Fitting an antibody to an acidic, helical site on an ArsR regulator

The site on this ArsR family transcriptional regulator from Alphaproteobacteria poses a problem of mixed chemistry. Its largely helical surface places aspartates and glutamates beside leucines, cysteines and an arginine. Nonpolar groups benefit from being covered, but a buried charge loses its water and needs a partner in return. The structures and outcomes that follow come from a model, so they are predictions that no experiment has verified.

The target sequence is: MKPTDLTELKTNANVMAARLKMMSHPERLLMLCRMDEGEVSVTELVALTGLSQSSVSQHLAMLREEGVVTIRGEAQTRYYSLKDNVVRQIIHALCDICENSCE

The starting antibody Fv is: VH: QVQLQESGPGLVKPSETLSLTCTVSGGSINIGGYYWGWIRQPPGKGLEWIGSIRHTGYAKYNPSLKSRVTISVDTSKNQFSLKMNSMTAADTAVYYCARARVGSLDDSGRLVPGYIDYWGQGTLVTVSS VL: QSALTQPPSVSGAPGQRVAISCTGSSANIDPRLGVHWYQQLPRTAPKLLIYGYDNRPSGVPDRFSGSQSGTSASLVITGLQPEDEADYFCQSALFLPKRIVFGTGTKVTVL

Residues are numbered sequentially along each chain, not by an antibody convention. Antibody residues are marked heavy or light, and each round is compared with the baseline, the best design up to that point.

Round 1. Heavy P113G replaces a CDR-H3 proline that has no steady contact with the target. Predicted binding is improved, and the mutation enters the baseline. The glycine makes no lasting contact either, so contacts do not explain the gain. Removing proline's ring frees the backbone, which may let the loop settle more comfortably.

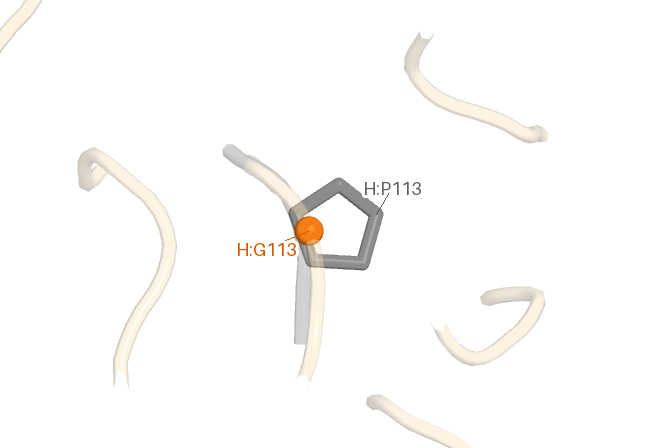
Heavy P113G, with no target residue near enough to draw; close-ups show the old side chain in gray, the new one in orange and target residues in blue. Dashes in these pictures mark polar contacts in a single prediction; only those that persist from model to model count as bonds in the text.

Round 2. Heavy R54L changes a CDR-H2 arginine that lies against target D36 and E37, forms a salt bridge with D36 and hydrogen-bonds to H92. The modelled interaction gets stronger, and the leucine is kept. Of those contacts it retains only the packing against E37, while the backbone of heavy G103 gains a hydrogen bond to target R34. Arginine's polar contacts may not have repaid the cost of taking its charge out of water, whereas leucine can cover the hydrocarbon stem of a glutamate cheaply.

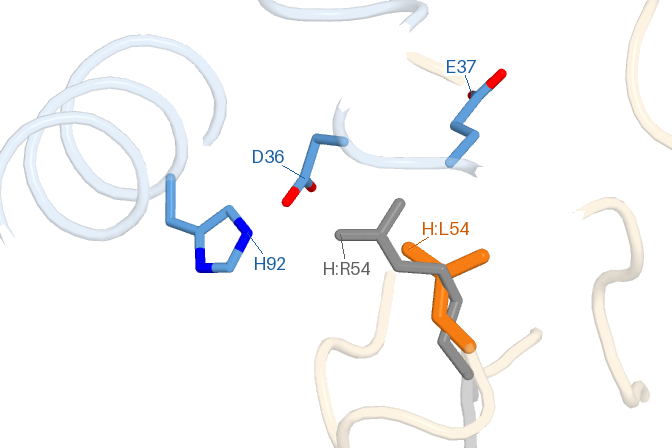
Heavy R54L beside target D36, E37 and H92.

Round 3. Heavy G32K adds a long, positive side chain in CDR-H1, where the glycine only grazes target E37 and G38. The calculation disfavors it, and the glycine stays. The lysine merely brushes target G38 and E39, forming no salt bridge. Heavy V102 gains contact with target R34, and heavy S104 and L111 with target E44, but heavy G33 loses its backbone-to-backbone hydrogen bond with target E37. The loop probably needs glycine's flexibility to present that bond.

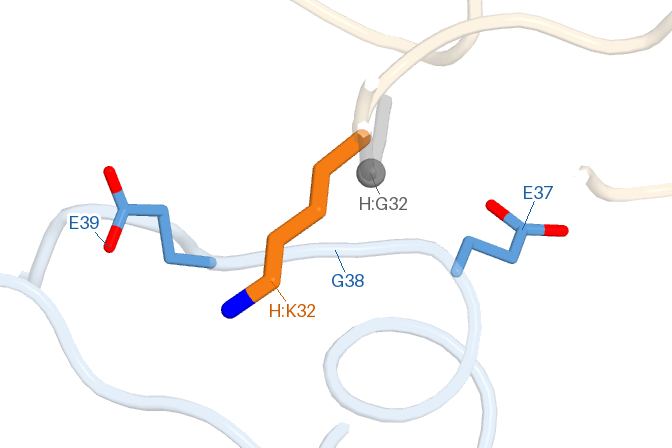
Heavy G32K with target E37, G38 and E39.

Round 4. Heavy K60R + heavy G103I + heavy S104H + light F95W alters both chains. Beforehand, heavy K60 forms salt bridges with target D96 and E99, heavy G103 bonds to target R34 through its backbone, and heavy S104 skims target E44. Light F95 rests on target L30, C33, R34 and L48. The result is a predicted gain, and all four mutations carry forward.

Light W95 keeps the phenylalanine's contacts and also reaches target E37, with a hydrogen bond, while light K98 loses its salt bridge to that glutamate. Heavy I103 preserves the backbone bond and adds packing on target L48. Heavy R60 gives up the lysine's salt bridges and hardly meets target C95 and E99, and heavy H104 remains marginal. Fuller coverage of the nonpolar patch is a plausible reason, but no single mutation can be credited.

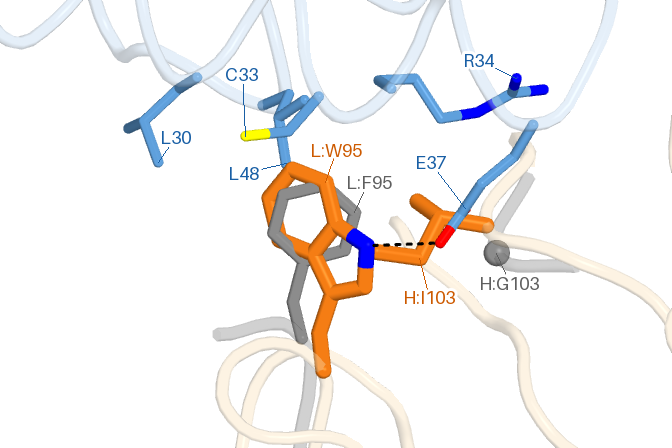
Light F95W and heavy G103I with target L30, C33, R34, E37 and L48.

Round 5. Heavy L111R puts a charge in place of a CDR-H3 leucine that sits on target A47 and L48. This design is predicted to bind worse and is dropped. The arginine still touches L48 and hydrogen-bonds to its backbone, but contact with A47 goes, as does the bond from light R32 to that same backbone. It appears to take over a bond the antibody already had, while covering the nonpolar surface less well.

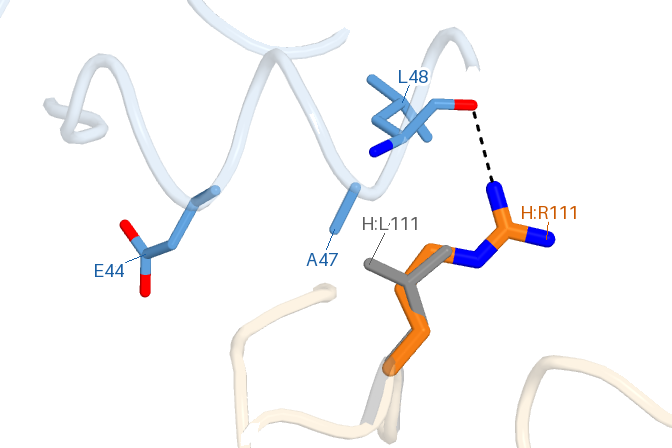
Heavy L111R near target E44, A47 and L48.

Round 6. Heavy Y35N shortens a CDR-H1 tyrosine that both presses against target E37 and hydrogen-bonds to it. Predicted binding is essentially unchanged, so the baseline stands. The asparagine has no stable contact, but heavy R60 now forms a salt bridge with E37, and heavy Y58 gains packing on target C95 and D96. These additions may offset the loss, with the glutamate exchanging one polar partner for another.

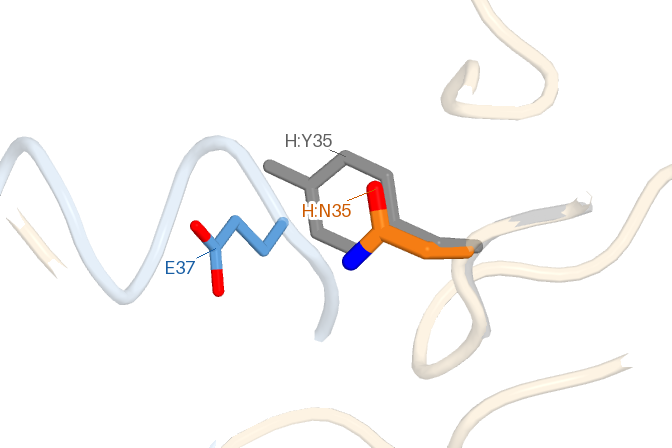
Heavy Y35N and target E37.

Round 7. Heavy Y34V replaces the neighboring tyrosine, which has only glancing contact with target E37. There is no clear predicted gain or loss, and the tyrosine is retained. Valine is just as peripheral, suggesting that the ring contributes little to the interface.

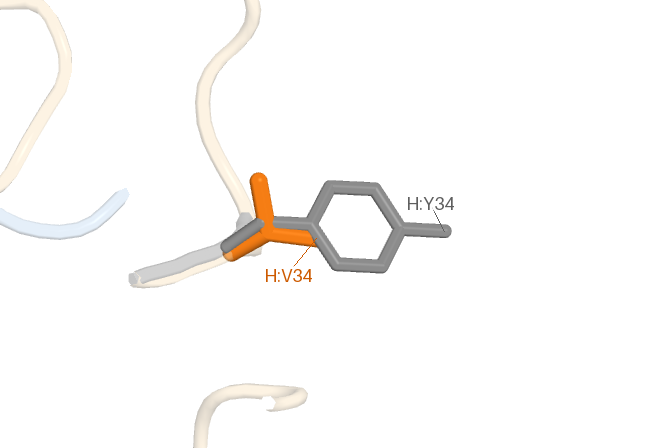
Heavy Y34V, with no target residue close enough to be drawn.

Round 8. Heavy L54N + heavy Y58N + heavy I103W + heavy L111M changes CDR-H2 and CDR-H3 together. In the baseline, heavy L54 covers target E37, and heavy Y58 leans on target H92 and hydrogen-bonds to D96. Heavy I103 contacts target R34 and L48, and heavy L111 spans target A47 and L48. Predicted binding is greatly reduced, and none of the mutations is kept.

Heavy N54 trades its packing for hydrogen bonds to target D36, heavy N58 loses the bond to target D96, and heavy M111 holds only target A47. Heavy W103 keeps its backbone bond and spreads over target R34, E44 and L48, while heavy T56 picks up target D36, R88 and H92. The new contacts may fail to compensate for lost nonpolar packing, or the tryptophan may crowd its neighbors; this round cannot separate the causes.

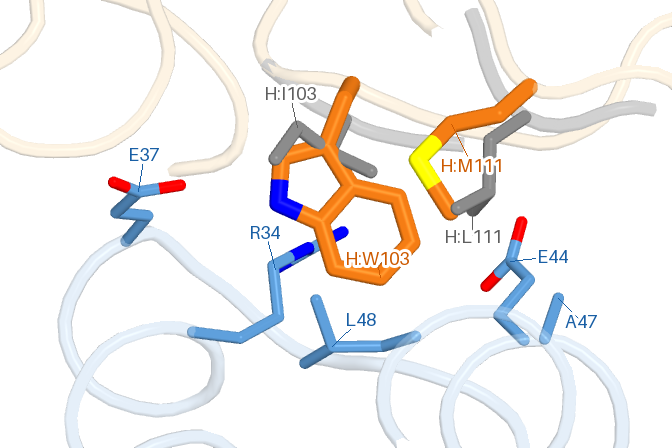
Heavy I103W and heavy L111M with target R34, E37, E44, A47 and L48.

Round 9. Heavy R60N removes the charge from a CDR-H2 residue that scarcely reaches target C95 and E99. The modelled interaction is about as strong as before, and arginine stays in the baseline. Asparagine makes no persistent contact, so the arginine probably offers little that could be lost.

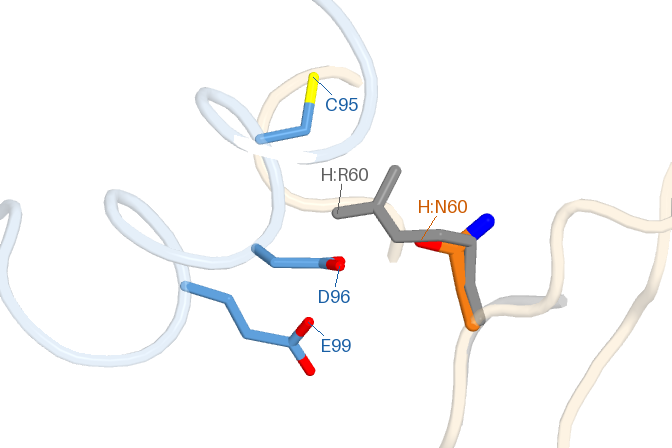
Heavy R60N near target C95, D96 and E99.

Round 10. Heavy L105V trims a CDR-H3 leucine that lies across target T43 and E44 and hydrogen-bonds to E44 through its backbone. The calculation has no real preference, leaving the leucine in place. Valine keeps only the packing against E44, which suggests that the other contacts add little.

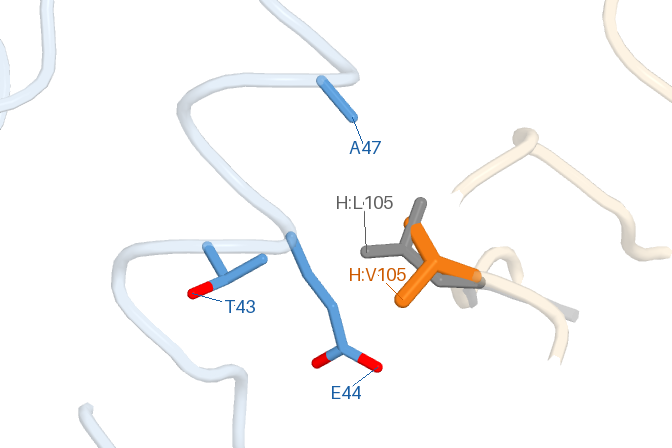
Heavy L105V with target T43, E44 and A47.

Round 11. Heavy Y58T removes the ring that rests on target H92 and the hydroxyl that reaches target D96. Predicted binding holds level, and the mutation is not adopted. Threonine still contacts H92, and heavy R60 settles against target C95. The bond to D96 is gone, perhaps at little cost because water can satisfy the aspartate instead.

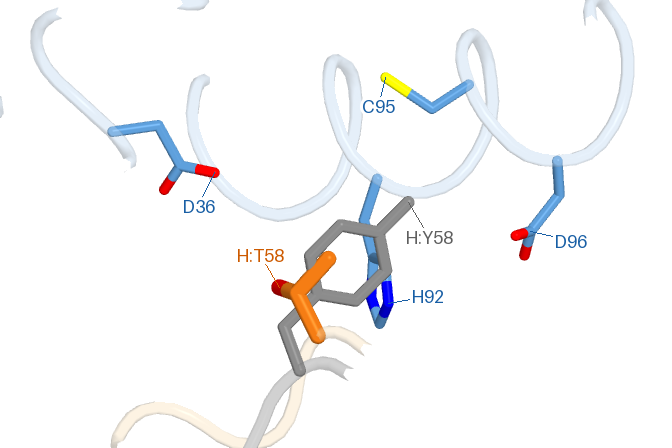
Heavy Y58T among target D36, H92, C95 and D96.

Round 12. Heavy I103L + heavy H104S + heavy G113P + light W95F restores three starting residues and exchanges isoleucine for its isomer. Going in, heavy I103 contacts target R34 and L48, heavy H104 grazes target E44, and heavy G113 has no steady contact. Light W95 covers the patch around target L30 and bonds to E37. A predicted loss follows, and the baseline is retained.

The three heavy-chain replacements show the same contacts as their predecessors. Light F95 stays on the patch but loses target E37, which regains its salt bridge with light K98. Losing tryptophan's reach may matter, as may the return of proline, whose removal was favored in round 1. Their shares cannot be told apart.

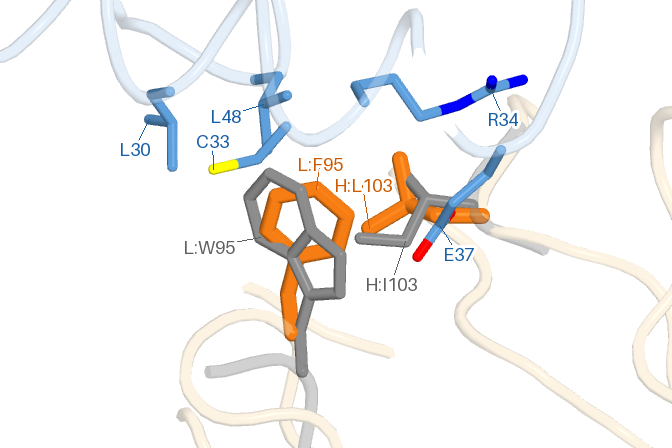
Light W95F and heavy I103L with target L30, C33, R34, E37 and L48.

Round 13. Heavy Y58S places a still smaller side chain where tyrosine contacts target H92 and D96. The design is predicted to bind about equally well, and tyrosine remains. Serine touches and hydrogen-bonds to H92, and heavy R60 again meets target C95. As with threonine, a small residue that maintains contact with H92 seems sufficient.

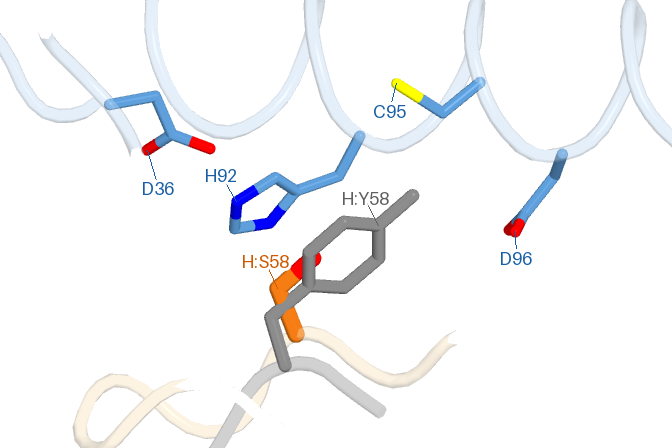
Heavy Y58S among target D36, H92, C95 and D96.

Round 14. Heavy R60Q substitutes a neutral amide for the arginine that lightly brushes target C95 and E99. Predicted binding shows no appreciable change, and the baseline is unaltered. Like asparagine, glutamine finds no steady partner, reinforcing the inference that this position needs no charge.

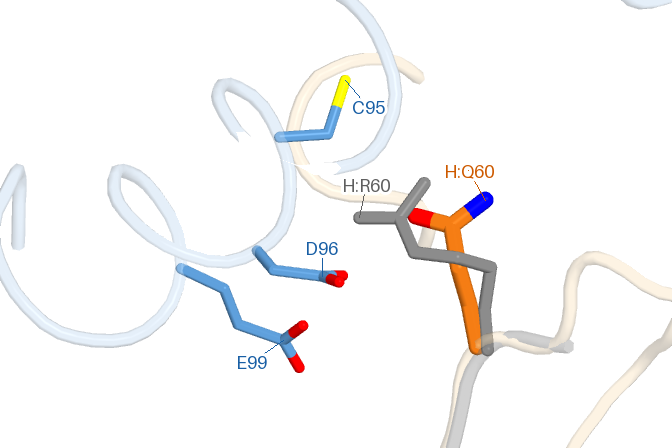
Heavy R60Q near target C95, D96 and E99.

The best design is the one reached in round 4, carrying heavy R54L + K60R + G103I + S104H + P113G and light F95W. It is predicted to bind far better than the starting antibody, and its interface is modelled with confidence.

Its sequence is: VH: QVQLQESGPGLVKPSETLSLTCTVSGGSINIGGYYWGWIRQPPGKGLEWIGSILHTGYARYNPSLKSRVTISVDTSKNQFSLKMNSMTAADTAVYYCARARVIHLDDSGRLVGGYIDYWGQGTLVTVSS VL: QSALTQPPSVSGAPGQRVAISCTGSSANIDPRLGVHWYQQLPRTAPKLLIYGYDNRPSGVPDRFSGSQSGTSASLVITGLQPEDEADYFCQSALWLPKRIVFGTGTKVTVL

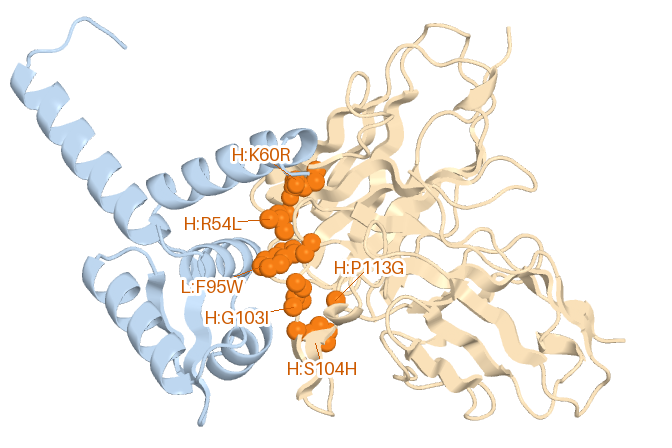
The whole final complex, with the target in pale blue, the antibody in pale orange and side chains that differ from the start as orange spheres.

The predictions favor nonpolar coverage of the patch formed by target L30, C33, R34, A47 and L48. Heavy L111 supplies part of it, along with heavy I103 and light W95, although those two were favored only as part of a group. Target E37 is the other focus: heavy L54 and V102 pack against it, while light W95, heavy Y35 and the backbone of heavy G33 provide hydrogen bonds. Glycine is preferred to lysine at heavy 32 and to proline at heavy 113, probably for the sake of loop shape.

Heavy 34, 35, 58, 60 and 105 each accept smaller side chains with little predicted effect, though only one at a time was shown to do so. The calculation argues against adding positive charge simply because the site is acidic: arginine loses to leucine at both heavy 54 and heavy 111. It also disfavors combining asparagines at heavy 54 and 58 with tryptophan at heavy 103 and methionine at heavy 111. Overall, it favors well-fitted nonpolar side chains, with neutral hydrogen-bond donors around target E37.